The surface we are looking at belongs to a hotdog fold thioesterase from Actinomycetota. It runs from a helical patch, across strands, to a group of loops, and it mixes exposed acidic side chains with nonpolar spots. Covering it is a minibinder of 90 residues, which makes contact through its second and third helices.

Here is the target: MTAIPDSAPASADERVTGETGHEYLARRGLGALADRMGIEFPEFTPTRAVATMPVEGNTQPMGLVHGGAYVVLAESLGSMHANFLAPEGFAAVGIDINATHTASATAGIVTGVCTPVHLGRTLTVHEIAITDERGRRCSTVRITNLYKRLA

And here is the starting binder: MLEFLESFIAEALSFLASVLKTDISQKKKKLITLRVTSFLQRQKNNFDAFMDRLENGGFSEEEKKAKEEQFKKVLRLQLKSFKNFVKNLM

Computed backbone of the complex, before any changes:
Amino acid sequence: MTAIPDSAPASADERVTGETGHEYLARRGLGALADRMGIEFPEFTPTRAVATMPVEGNTQPMGLVHGGAYVVLAESLGSMHANFLAPEGFAAVGIDINATHTASATAGIVTGVCTPVHLGRTLTVHEIAITDERGRRCSTVRITNLYKRLA
Amino acid sequence: MLEFLESFIAEALSFLASVLKTDISQKKKKLITLRVTSFLQRQKNNFDAFMDRLENGGFSEEEKKAKEEQFKKVLRLQLKSFKNFVKNLM
Repeated sequence: MTAIPDSAPASADERVTGETGHEYLARRGLGALADRMGIEFPEFTPTRAVATMPVEGNTQPMGLVHGGAYVVLAESLGSMHANFLAPEGFAAVGIDINATHTASATAGIVTGVCTPVHLGRTLTVHEIAITDERGRRCSTVRITNLYKRLA
Repeated sequence: MLEFLESFIAEALSFLASVLKTDISQKKKKLITLRVTSFLQRQKNNFDAFMDRLENGGFSEEEKKAKEEQFKKVLRLQLKSFKNFVKNLM
């Protein structure tokens, strides 16, 4: 086992000359699903990503945020962050996502905070904590991405 | 609700105008313009979808008013977050 480092993930200066995380998001966009769900990224750096999602429009029939909507929010965070950190010539492909929902919001926004757990040469693992406006934990998500060489 | 949307759009465009007057590169100005335009399109689409659900959801007038106020609050928060995102691009 190699890639749980004693060191922090590479800084923006070490990782990419000329493109910050915010510049990366501005260039790539969020994609149609995230757009439809109202997902926004107020923070996106090499060590952390934060995104919000409105409750309105993302509910299950009883008025709670849909369990799958939490998963989409987390996937957006983890997949975009893995791709931002991808080595030149590689793309990150999601291969596993696991979510445990322990509460749910009924109004306002939910916020996902994404941090890397493992940034390996082949795989990345991110953890996403999703909270409501009062800071109550609604979902805990872990996502694994595989780096694949672009053909 | 239409007056709210118009004010929201005007605020975002006024913010964009202020950013375009600053001393940042033309490349950054182009990226920021793209992001503001994309943001407004998203919020317009979400506004339209919200209004459709509000009118077709069988809600009482009290429920509709409460949902409208909550929706406005969320949009204001999202605009604030978006402005911070743009400031970090500058």

Every structure and outcome you will meet is computed, and none comes from a binding experiment. In each round, replacements are made in the binder's working design, meaning the best version so far, and the variant is compared with it.

## Round 1: R35L

We begin on helix 2 with R35L, which ranks lower. The binder's arginine rests against target A26, whereas the leucine variant finds no dependable placement on the target. Leucine might seem a natural partner for alanine, so the arginine presumably offers something beyond nonpolar contact. We keep R35.

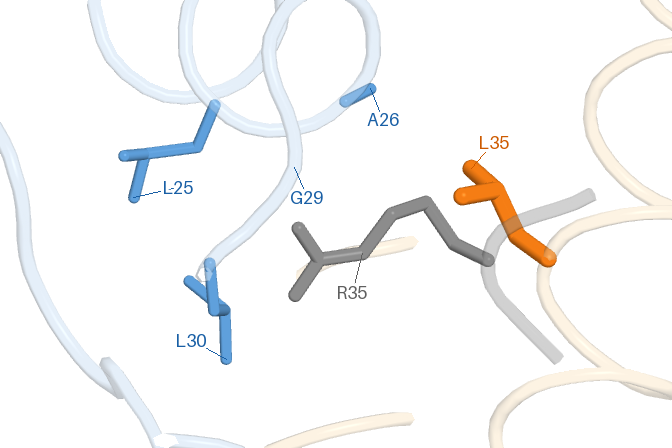
R35L near target L25, A26, G29 and L30, with the old side chain in gray, the new one in orange and target residues in blue. These views use one predicted model apiece and draw its polar contacts as dashes; the discussion ignores those that don't recur across predictions.

## Round 2: R35F

At the same position, R35F also ranks lower. Again we give up the arginine lying against target A26, and again it becomes unclear how the binder sits. A larger hydrophobic group does not stand in for arginine, which suggests that its reach or its polar tip matters.

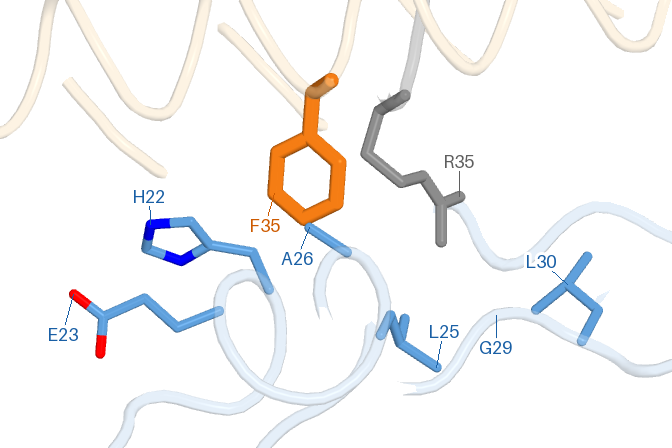
R35F among target H22, E23, L25, A26 and L30.

## Round 3: K28I

K28I, earlier in helix 2, leaves the ranking about level. Lysine only grazes target E23, and so does isoleucine. An opposite charge nearby apparently counts for little when the side chains hardly meet. With nothing gained, the working design retains K28.

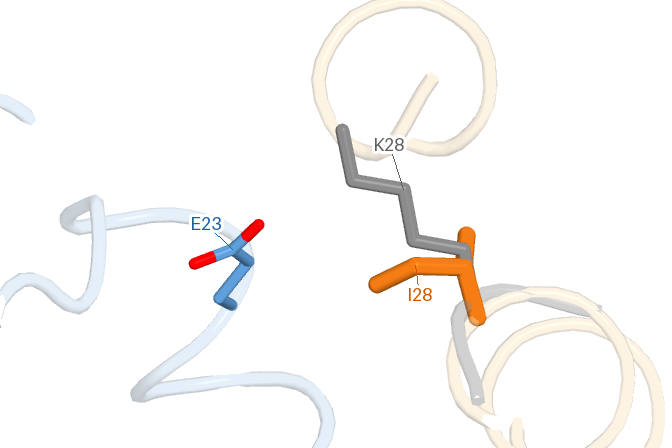
K28I beside target E23.

## Round 4: R53K

Toward the other end of helix 2, R53K ranks lower. Arginine forms a salt bridge with target E56, and with lysine the complex has no reliable predicted arrangement. The charge is unchanged, but lysine is shorter and lacks arginine's flat guanidinium group, so it may meet this carboxylate less easily. R53 stays.

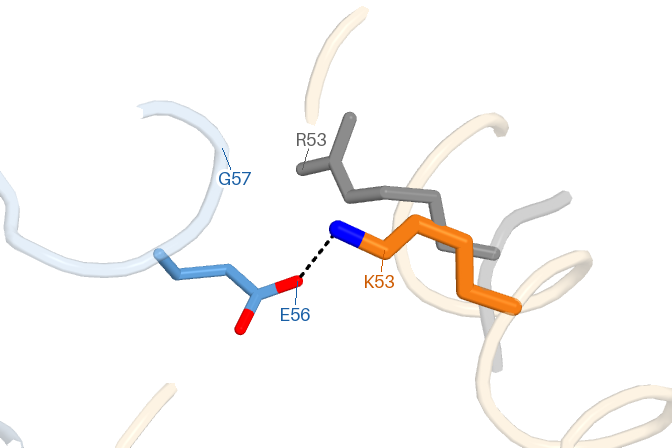
R53K with target E56 and G57.

## Round 5: L89H

Now to the end of helix 3, where L89H sends the design lower. Leucine nestles against H22, E23 and A26 in the target's helical patch. The histidine variant cannot be placed with any certainty, perhaps because a polar, flat ring fits poorly where a branched hydrocarbon sat. We hold on to leucine.

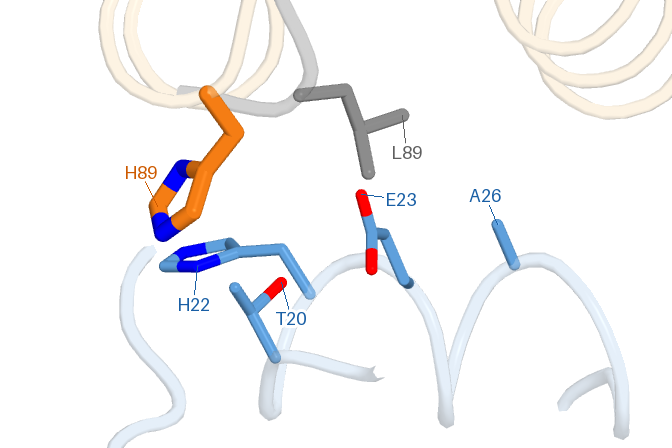
L89H, laid onto the earlier design's pose, with target T20, H22, E23 and A26.

## Round 6: F50N

Back on helix 2, F50N ranks lower. Phenylalanine lies against target E56, the same glutamate that pairs with binder R53, and asparagine leaves the binding geometry unresolved. Remember that glutamate has a hydrocarbon stem as well as a charge. A broad ring can plausibly cover that stem better than a small amide can, and F50 remains.

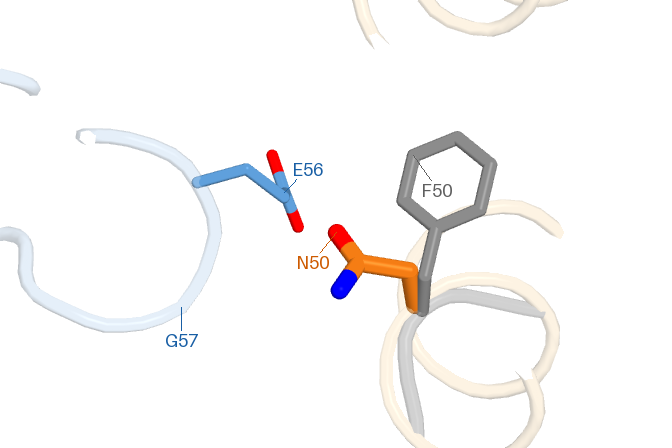
F50N, superimposed on the earlier design's pose, beside target E56 and G57.

## Round 7: K73R

With K73R, on helix 3, the design ranks higher. Both lysine and arginine form a salt bridge with E133 in a target loop, so the contacts alone do not explain the gain. Arginine's longer reach and wider spread of hydrogen bond donors may suit the pairing better. R73 enters the working design.

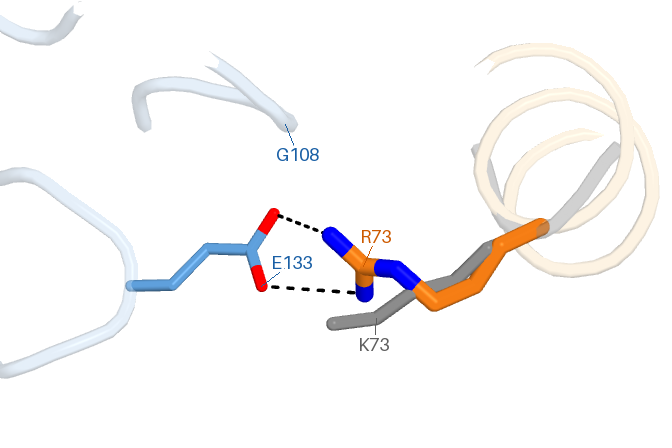
K73R with target G108 and E133.

## Round 8: V74I

Next door, V74I ranks far lower. Valine fits against target G108 and I109, and adding just one methylene group leaves the binder without a convincing position. Glycine lets a neighbour come very close to the backbone, so this spot may be sensitive to side-chain shape, although we cannot point to a specific clash. Valine is retained.

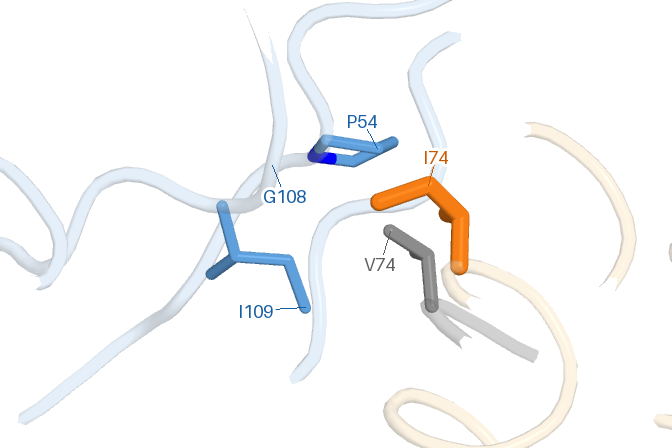
V74I near target P54, G108 and I109.

## Round 9: Q43N and V74Y

Here Q43N on helix 2 comes together with V74Y on helix 3, and the pair ranks lower. Binder Q43 hydrogen bonds to target E40, while the shorter asparagine has no lasting partner. Tyrosine at 74 leans on target P54 in place of valine's G108 and I109. Meanwhile, binder Q78 moves its hydrogen bond from the backbone of target G38 to E40.

Either the lost reach or the shifted packing could be responsible, and we cannot separate them. Notice, though, that this variant still docks with tyrosine, so bulk alone is unlikely to explain the isoleucine result. Neither replacement is kept.

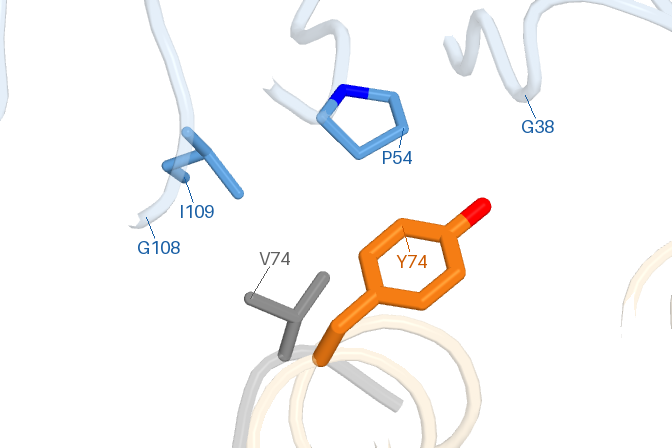
V74Y with target G38, P54, G108 and I109.

## Round 10: L89F

Returning to the end of helix 3, we find that L89F ranks far lower. Leucine's fit against target H22, E23 and A26 gives way to a complex with no well-defined arrangement. Phenylalanine is hydrophobic, so polarity cannot account for both this result and the histidine one. A rigid ring is the likelier common problem, and L89 stays.

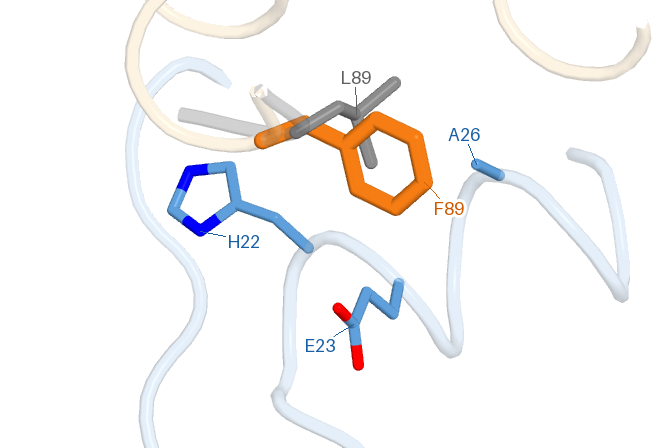
L89F, overlaid on the earlier design's pose, with target H22, E23 and A26.

## Round 11: S81Q

S81Q, on helix 3, moves the design higher. Serine scarcely reaches target P42, whereas glutamine lies against that proline and hydrogen bonds to T52 on a target strand. The longer side chain seems to span a gap, with a stem for packing and an amide for bonding. Elsewhere, binder L77 settles against target I109, and binder Q70 eases away from target A107. We carry Q81 forward with R73.

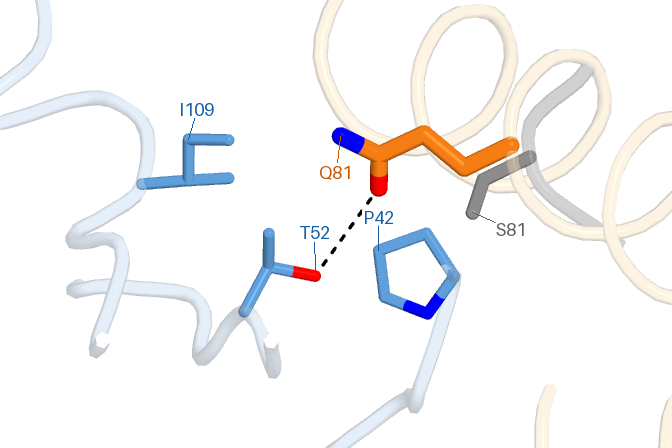
S81Q with target P42, T52 and I109.

## Round 12: L77A

One helical turn back, L77A ranks lower. Leucine presses against target I109, which alanine only brushes. Binder Q70 regains its contact with target A107, but that evidently does not compensate. The simplest reading is that I109 favors a nonpolar partner long enough to cover it, and we keep L77.

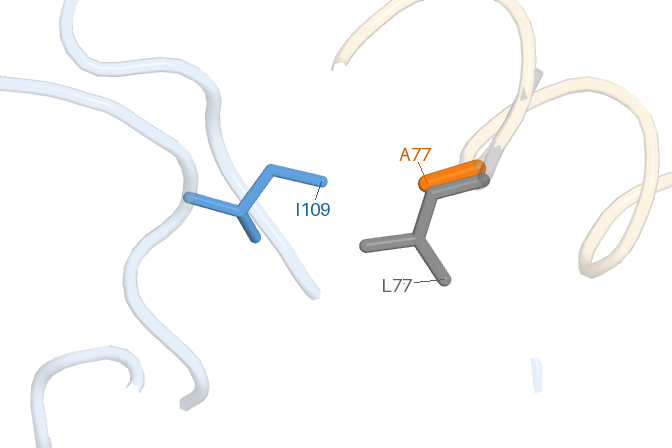
L77A opposite target I109.

## Round 13: R35K

On helix 2, R35K ranks lower. Lysine sits against target A26 just as arginine does, so the contacts offer no explanation. Having seen leucine, phenylalanine and lysine here, we can infer that neither hydrophobicity nor positive charge is enough, and that the guanidinium group itself may matter. The working design is unchanged.

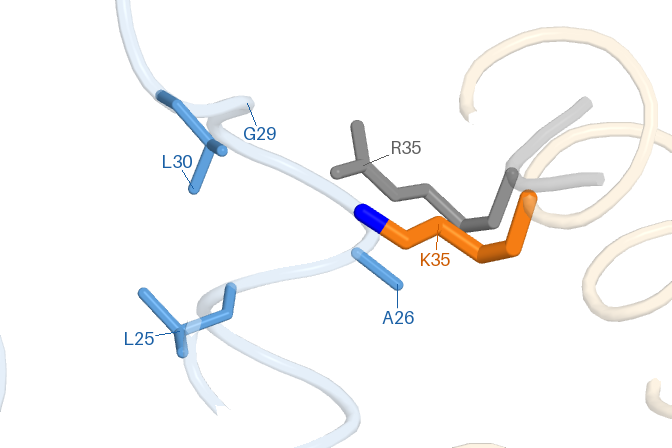
R35K near target L25, A26, G29 and L30.

## Round 14: Q43K and Q70D

Q43K on helix 2 and Q70D on helix 3 together rank far higher. At 43, a hydrogen bond to target E40 becomes a salt bridge, with the lysine also lying along the glutamate. At 70, glutamine was only skimming target A107 and G108, and aspartate now hydrogen bonds to the G108 backbone. Both make chemical sense: a positive charge meets an acid, and a short carboxylate meets a loop's backbone amide.

The changes spread, too. Binder K27 gains a salt bridge with target E23, and binder L31 shifts from target A26 to H22 and E23. Binder R42 loses its salt bridge with target D35, and binder Q81 its hydrogen bond to target T52. We cannot credit either replacement alone, and both join the working design.

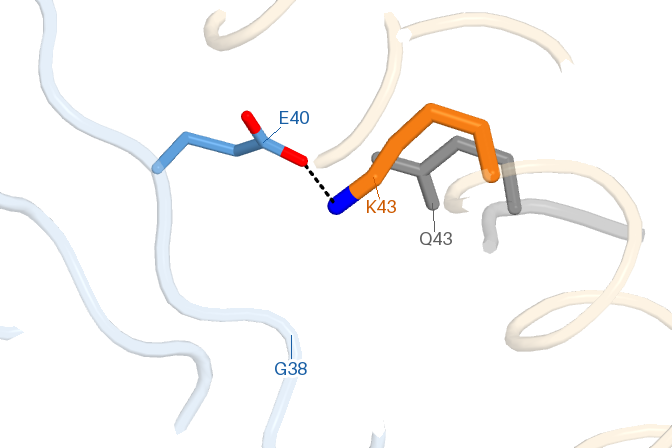
Q43K with target G38 and E40.

## Round 15: A49D

A49D, on helix 2, ranks lower. Neither alanine nor aspartate stays in touch with the target, although far away the backbone of binder F85 loses a hydrogen bond to target H22. Local contacts do not explain this. Aspartate might destabilize the helix or be repelled by the acidic surface, but those are guesses. Alanine stays.

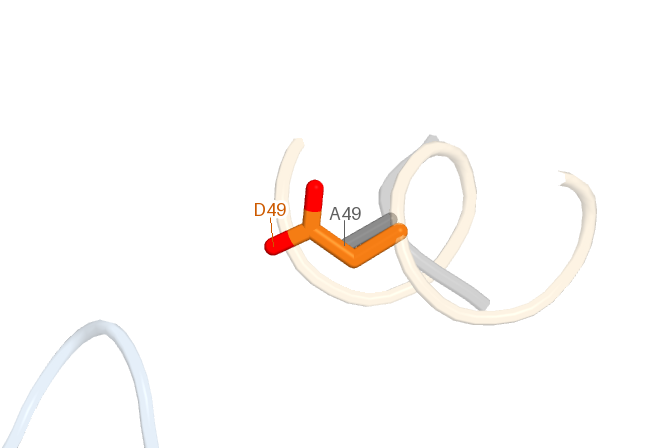
A49D on the binder, with no target residue close enough to be drawn.

## What this target wants

The best design overall carries Q43K, Q70D, K73R and S81Q. It ranks far higher than the start, and its predicted interface is well defined.

Its sequence is: MLEFLESFIAEALSFLASVLKTDISQKKKKLITLRVTSFLQRKKNNFDAFMDRLENGGFSEEEKKAKEEDFKRVLRLQLKQFKNFVKNLM

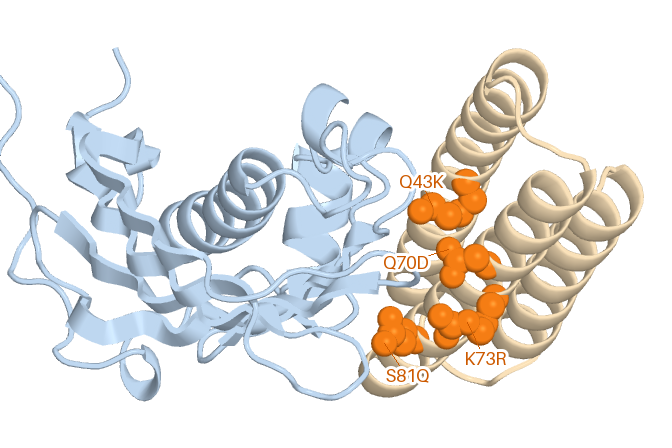
The whole final complex, with the target in pale blue, the binder in pale orange and the side chains that differ from the start as orange spheres.

So what do the predictions favor? First, they favor long, positive side chains facing the target's glutamates. Binder K27 pairs with target E23, binder R42 and K43 with E40, binder R53 with E56, and binder R73 with E133. Arginine outranks lysine at 53 and 73, and also at 35, which in the final model hydrogen bonds to target H22 and rests against H22 and L25.

Second, they favor nonpolar side chains of particular shapes. On the binder, that means an aromatic ring at 50 against target E56, a compact valine at 74 against target P54, G108 and I109, and leucines at 77 and 89 against target I109 and H22 respectively. Binder F85, never varied here, spans the target's helical patch and the stretch from P42 to F44.

Third, they favor polar side chains that reach a partner: glutamine at binder position 81 against target P42 and, at least alongside K43, aspartate at 70 on the target's G108 backbone.

As for what to avoid, the predictions go against rings at binder position 89, leucine or phenylalanine at 35, isoleucine at 74, small side chains at 50 and 77, and aspartate at 49. On this surface, preserving charge or hydrophobicity is often not enough to preserve predicted binding, because length and shape have to suit the partner as well.